Scientist: The target is a thioredoxin family protein from Bacillaceae.

Target sequence: MTLLDWFEKGASAQDYIESMEVNKETLLHIYNQYIPSGDAVQGMERLQGKGMKAVVLTADWCGDAMVNVPIFLKLAQTALMDVRFLIRDENLELMDQYLTNGRARSIPIIVFFDREGKEAGKWGPRAGEIEALVTEWKKQLPDPATDAYKEAFKTELIPKTRKLFQQKETWDKIEADMLQTMSQL

Starting binder: MRRRTAAEREFDRAFDEFWDVLQEARSRDPENLADFIDGGFGPDAAPELARAYRRAMRSLRRDYLL

The predicted pose of the binder on its target:
């Protein structure tokens, strides 16, 4: 299948969000509260009229998708970009062409392509500054072979990351990272 | 004496199920697993592990973490 074929298969943003059973309320909260910066608006206005399309590999259980999708949607709306959503586990043929570090089916992944279906870029799964924060927190976890690790994962790491994803400072860092990619489209 | 709510018990149960699936997957392929919070899994683990994680996160009340 070509990227245009995958795009045709994909769901609209409205249909994806309506289909969500996990993280829906928080995703909508972020979407409603996030306001693109002046730099973001200016950068996305330069993309208008280029005929750029995107597909997003996602799943509703994913905390990274929960924060990154609504920010990307606001940027794409400003750029007048057509976007479609593909559930990762229903579209593994495409997912496996965009493995993180050559091995992980990490999401969200955003694949940008032109009117002819030629890939123009990709973004994801995480902004570099956010990756650095999460990596540092994971180093502070107990030995993975212990019950202490299981408890820390559940009661510390999950709450910390979910709190992080609802901070305006986090949204600004994600926006900046996405702009670096999208400015080269 | 602090008693867990029904919602907390459901999340703990679903999380335990997810953790068991994760440990089983790690025993088969320890190099090919990614952290679920990172939103990624290795190719050999993803569908079964993702479904178990989704069940846990589905039972998590928003106000329980925030």
């Amino acid at each position: 299948m070509t990227l245009l074929d995958w795009f045709e298969k994909g769901a609209s943003a409205q249909d994806y969000i309506e289909s969500m059973e996990v993280n829906k309320e928080t995703l909508l909260h972020i979407y409603n509260q996030y306001i693109p910066s002046g730099d973001a608006v200016q950068g996305m206005e330069r993309l208008q009229g280029k005929g750029m399309k995107a597909v997003v590999l996602t799943a509703d259980w994913c905390g990274d998708a929960m924060v990154n999708v609504p920010i990307f949607l606001k940027l794409a709306q400003t750029a007048l970009m057509d976007v479609r959503f593909l559930i990762r586990d229903e579209n593994l043929e495409l997912m496996d062409q965009y493995l993180t570090n050559g091995r992980a089916r990490s999401i969200p992944i955003i694949v940008f392509f032109d009117r002819e279906g030629k890939e123009a870029g990709k973004w994801g799964p995480r902004a570099g500054e956010i990756e650095a924060l999460v990596t540092e927190w994971k180093k502070q976890l107990p030995d993975p072979a212990t019950d202490a690790y299981k408890e820390a994962f559940k009661t510390e790491l999950i709450p910390k990351t979910r709190k992080l994803f609802q901070q305006k400072e986090t949204w600004d860092k994600i926006e900046a990272d996405m702009l670096q990619t999208m400015s080269q489209l | 004496m602090r008693r867990r709510t029904a919602a907390e018990r459901e999340f703990d149960r679903a999380f335990d199920e997810f953790w068991d699936v994760l440990q089983e997957a790690r025993s088969r392929d320890p190099e090919n697993l990614a952290d679920f919070i990172d939103g990624g899994f290795g190719p050999d683990a993803a569908p079964e592990l993702a479904r178990a994680y989704r069940r846990a996160m589905r039972s998590l009340r928003r106000d329980y973490l925030l």

All structures and binding effects here are computed rather than measured, so experiments might disagree.

What happens when binder Asp38 goes to Asn in helix 2 and Ala46 to Leu in a loop?

Colleague: Predicted affinity is about the same. Asp38's salt bridges to target Arg126 and Lys138 give way to a hydrogen bond from Asn38 to target Thr161. Ala46 only grazes the target, and Leu46 finds no lasting contact. The binder also shifts, so gains and losses may cancel. The starting design remains the parent sequence.

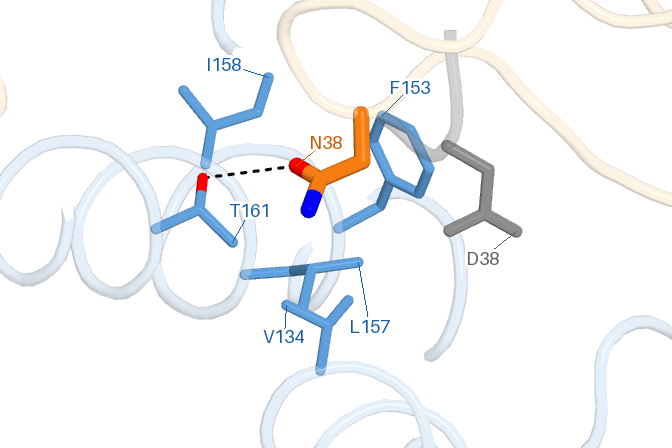
Binder Asp38 (gray) to Asn (orange), with target residues including Phe153 and Thr161 in blue and the old binder laid onto the new pose. The close-ups each come from a single predicted structure, whose polar contacts are dashed; a bond that most other predictions lack is treated as absent in the text.

Scientist: What about Glu31 to Gln, in the binder's helix 2?

Colleague: Predicted affinity rises, and Gln31 joins the parent sequence. Glu31 makes a backbone hydrogen bond to target Arg103, whereas Gln31 rests against that residue. Binder Asp35 switches its salt bridge from target Lys138 to Arg103, and binder Leu33 gains contact with target Pro144. Removing one acid may let the other pair better with the arginine.

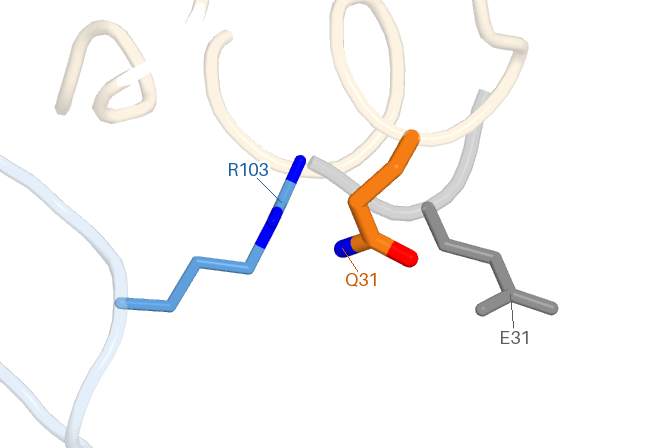
Binder Glu31 to Gln, beside target Arg103.

Scientist: And binder Asp16 to Leu, in helix 1?

Colleague: This variant is expected to be a much weaker binder. Asp16 forms a salt bridge with target Lys150, which leucine cannot do. That loss may matter, but the variant cannot be placed reliably on the target, so its contacts are unknown.

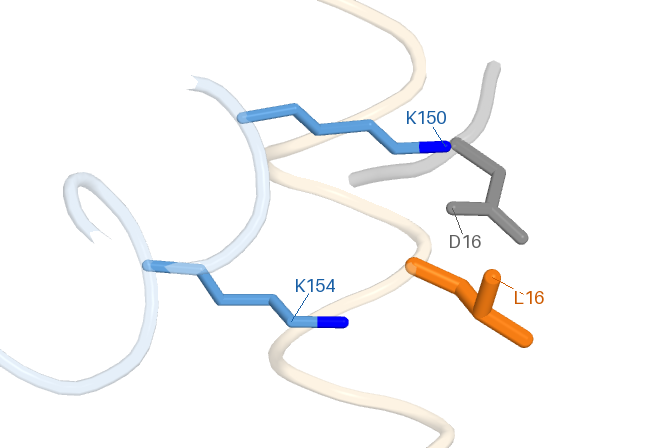
Binder Asp16 to Leu, overlaid on the earlier pose near target Lys150 and Lys154.

Scientist: Suppose the binder takes Phe36 to Leu in helix 2 with Arg58 to Glu in helix 3?

Colleague: The pair is predicted to impair binding. Phe36 lies against target Phe153, while the smaller Leu36 has no stable partner. Arg58 pairs with target Glu21 and touches Val22; Glu58 instead meets target Trp61 and sits near the similarly charged Asp60. The binder also moves, and this variant alone cannot separate the two mutations.

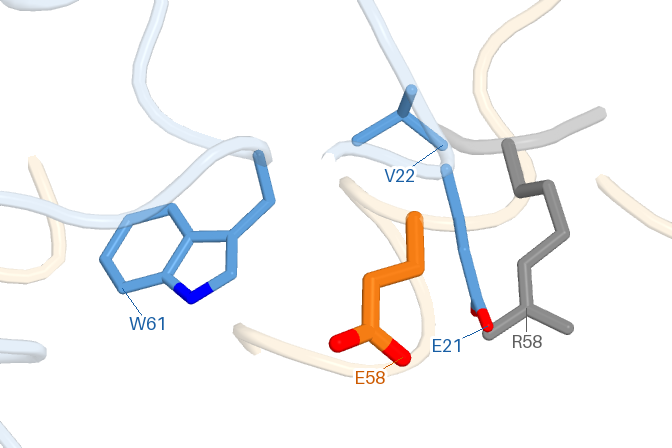
Binder Arg58 to Glu, with target Glu21, Val22 and Trp61.

Scientist: What does Tyr53 to Gly do in the binder's helix 3?

Colleague: Predicted affinity falls sharply. Tyr53 packs against target Trp61, which glycine hardly reaches. The likely cost is the lost aromatic surface, and glycine's flexibility may also loosen the helix.

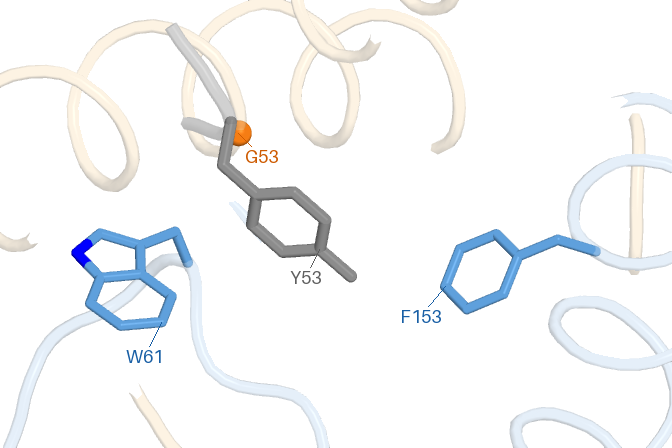
Binder Tyr53 to Gly, with target Trp61 and Phe153.

Scientist: How about Asn32 to Gln together with Asp38 to Leu, both in the binder's helix 2?

Colleague: That variant is predicted to bind more tightly, and both mutations enter the parent sequence. The local contacts don't explain why. Asn32 brushes target Arg103 and Gln32 has no consistent contact, while position 38 trades a faint touch on target Lys138 for one on Ser106. Farther away, binder Phe11 gains packing with target Ile158, and binder Asp16 with target Lys150. The benefit may be indirect, and neither mutation can be credited alone.

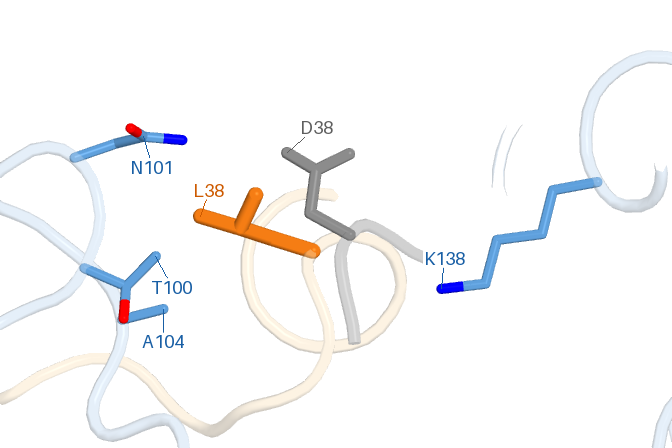
Binder Asp38 to Leu, with target Thr100, Asn101, Ala104 and Lys138.

Scientist: And binder Met57 to Ala, in helix 3?

Colleague: It is disfavored by the calculation. Both side chains contact target Trp61, but alanine offers much less nonpolar surface to that broad ring. New contacts elsewhere, including binder Ala50 against the same tryptophan, apparently don't compensate.

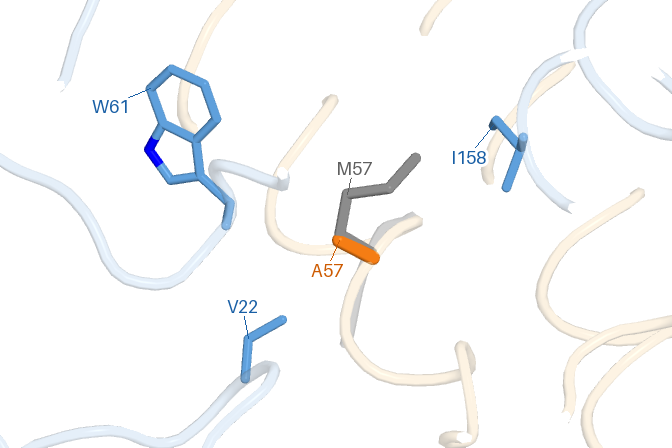
Binder Met57 to Ala, with target Val22, Trp61 and Ile158.

Scientist: What follows from Ile37 to Gln, in the binder's helix 2?

Colleague: The mutation is predicted to improve binding and becomes part of the parent sequence. The backbone hydrogen bond to target Lys138 survives, while isoleucine's contact with target Pro144 is replaced by a hydrogen bond to target Tyr149. An amide can partner a tyrosine hydroxyl as a hydrocarbon cannot, which plausibly helps. Binder Asp44 also gains a salt bridge to target Arg103.

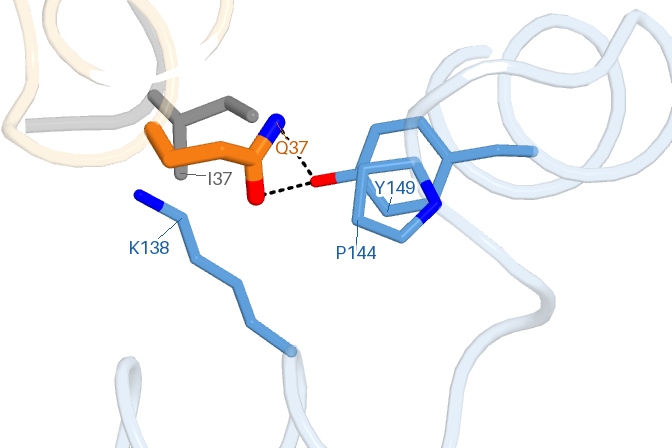
Binder Ile37 to Gln, with target Lys138, Pro144 and Tyr149.

Scientist: What about Tyr64 to Glu, in the binder's C-terminal loop?

Colleague: The variant is predicted to bind more weakly. Tyr64 leans on target Ile158, whereas glutamate makes no lasting contact. Nearby, binder Leu60 loses target Arg162, and binder Leu65 loses target Thr155 and Pro159. A charge seems poorly suited to holding this tail on a largely nonpolar patch.

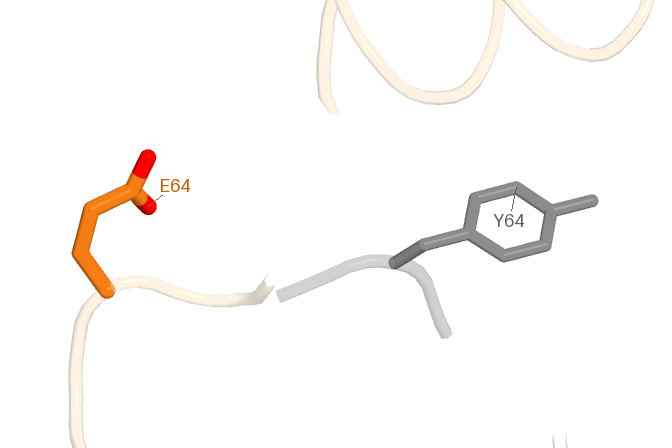
Binder Tyr64 to Glu, with the old binder laid onto the new pose and no target residue close enough to draw.

Scientist: And binder Arg58 to Glu on its own?

Colleague: Predicted affinity is essentially unchanged, and the parent sequence keeps arginine. Glu58 still lies against target Trp61, but gives up salt bridges to target Glu21 and Asp60 and sits near the latter's negative charge. Those bridges therefore seem dispensable. This points toward Phe36 to Leu as the cost in the earlier pair, though the parent sequence differs between the two.

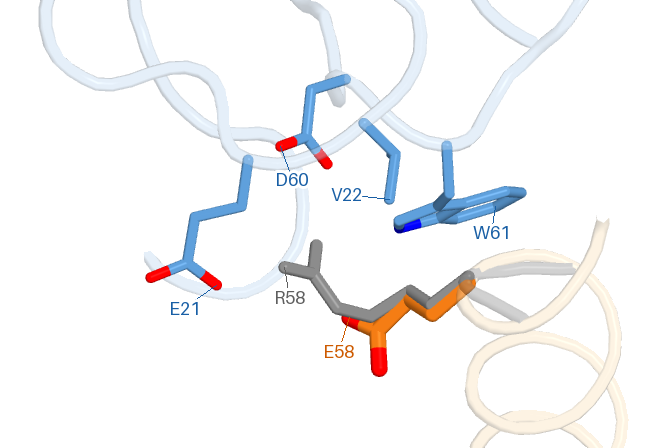
Binder Arg58 to Glu, with target Glu21, Val22, Asp60 and Trp61.

Scientist: What if the binder combines Phe15 to Pro in helix 1 with Pro43 to Asp in a loop?

Colleague: The calculation strongly disfavors that, and yields no dependable arrangement of the complex. In the parent sequence, Phe15 nestles among target Lys150, Phe153 and Lys154, and Pro43 meets target Asp96, Leu99 and Arg105. Proline could disrupt the helix, and aspartate could repel target Asp96, but their effects can't be separated.

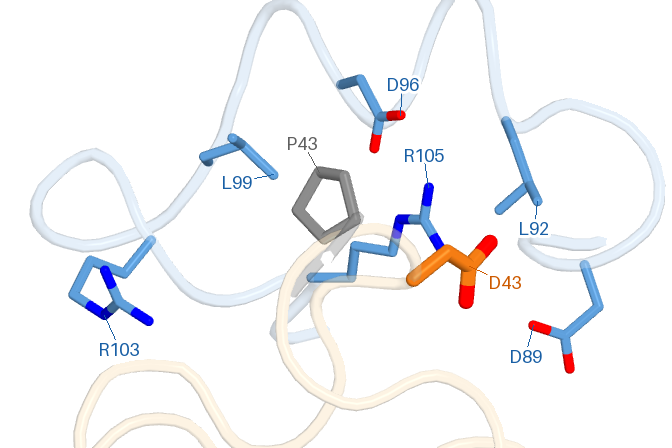
Binder Pro43 to Asp, overlaid on the earlier pose near target Asp96, Leu99 and Arg105.

Scientist: How does Leu60 to Glu fare, in the binder's C-terminal loop?

Colleague: It is predicted to impair binding severely. Leu60 packs against target Ile158 and Arg162; Glu60 makes only a salt bridge with that arginine. Binder Asp44 also loses its bridge to target Arg103. Pulling charged groups from water is costly, so the new ion pair probably cannot repay the lost nonpolar packing.

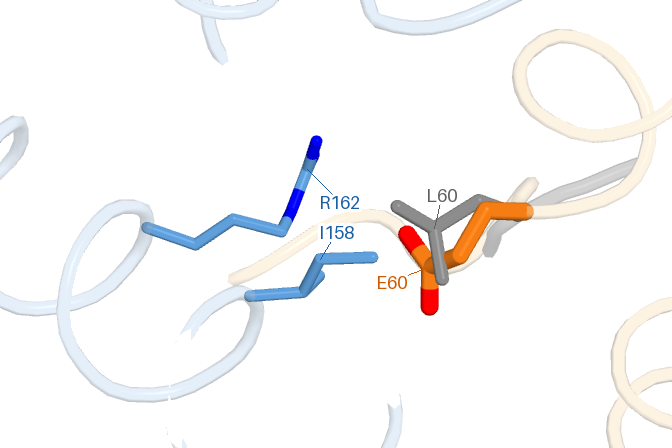
Binder Leu60 to Glu, with target Ile158 and Arg162.

Scientist: And Phe15 to Ile, in the binder's helix 1?

Colleague: Predicted affinity falls steeply. Isoleucine touches the same target residues, Lys150, Phe153 and Lys154, so the partners alone don't explain it. A shorter, branched side chain may fill the site less well than a flat ring. Neighboring binder Asp16 also loses its packing with target Lys150 and its salt bridge to Lys154.

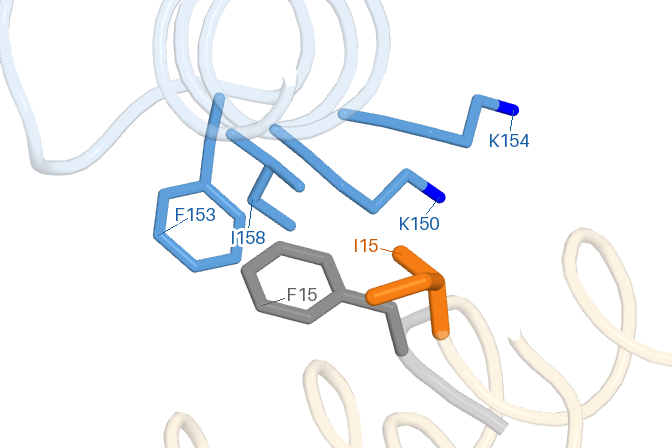
Binder Phe15 to Ile, with target Lys150, Phe153, Lys154 and Ile158.

Scientist: What about Pro43 to Phe, in the loop after the binder's helix 2?

Colleague: A weaker binder is expected. Proline fits against target Asp96, Leu99 and Arg105. Phenylalanine instead lies on target Arg103 and makes backbone hydrogen bonds with it and Arg105. The binder shifts, and its Phe11 loses target Ile158, suggesting that accommodating the larger ring costs contacts far away.

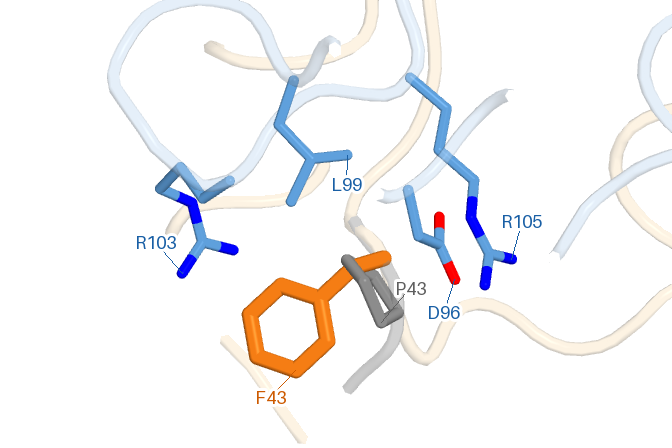
Binder Pro43 to Phe, with target Asp96, Leu99, Arg103 and Arg105.

Scientist: What happens with binder Arg58 to Ile?

Colleague: It is predicted to bind far more weakly. Isoleucine keeps contact with target Trp61 and loses the salt bridges to Glu21 and Asp60. Glutamate loses those too without a clear penalty, so they can't be the whole explanation. This helical position may prefer a long, polar side chain to a branched, nonpolar one. Binder Leu65 also loses its hold on target Thr155 and Pro159.

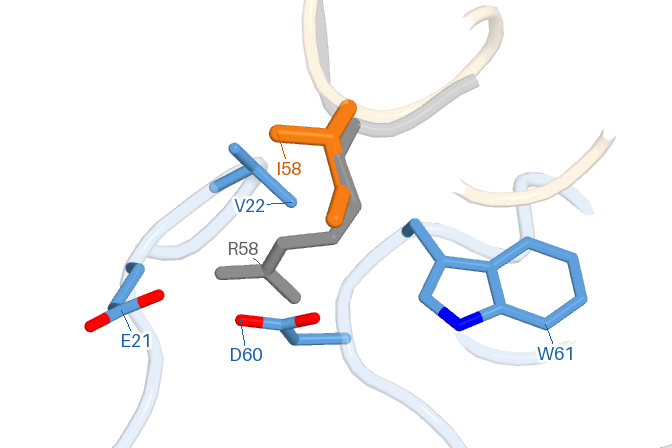
Binder Arg58 to Ile, with target Glu21, Val22, Asp60 and Trp61.

Scientist: And Phe41 to Leu, in the loop after the binder's helix 2?

Colleague: Predicted affinity holds about level, and Phe41 stays. Either residue makes a backbone-to-backbone hydrogen bond with target Arg105, which probably explains why the ring matters little here.

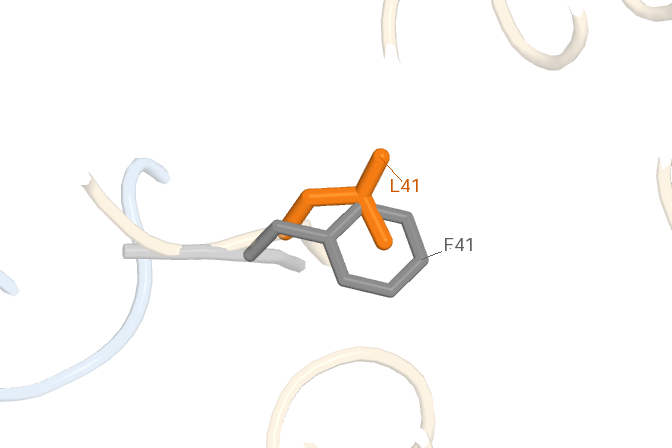
Binder Phe41 to Leu, with no target residue close enough to draw.

Scientist: Which design comes out best overall?

Colleague: The one carrying Glu31 to Gln, Asn32 to Gln, Ile37 to Gln and Asp38 to Leu. It is predicted to bind far more tightly than the start, and its interface is modelled with confidence.

Final binder: MRRRTAAEREFDRAFDEFWDVLQEARSRDPQQLADFQLGGFGPDAAPELARAYRRAMRSLRRDYLL

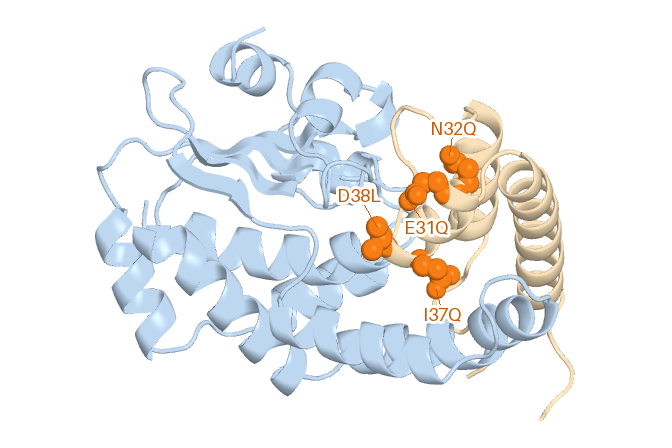
The final complex, with the target pale blue, the binder pale orange and side chains that differ from the start as orange spheres.

Scientist: So what does this target want from a binder?

Colleague: The predictions favor substantial nonpolar side chains at two patches. Along the target stretch from Lys150 to Arg162, these are the binder's aromatic Phe15 and Tyr64, its Leu60, and probably Phe36. At target Trp61, they are the binder's Tyr53 ring and long Met57.

Around those patches, the favored binder has Asp16 by target Lys150, neutral Gln31 by target Arg103, Gln37 hydrogen-bonded to target Tyr149, and a compact Pro43. Its Gln32 and Leu38 are supported only as a pair. Binder position 41 accepts Phe or Leu, and position 58 accepts Arg or Glu.

In the binder, the predictions argue against shrinking residues 53 or 57, putting acids at 60 or 64, adding bulk at 43, or using Ile15, Leu16 or Ile58. Where nonpolar packing already exists, they favor keeping it over trading it for a salt bridge.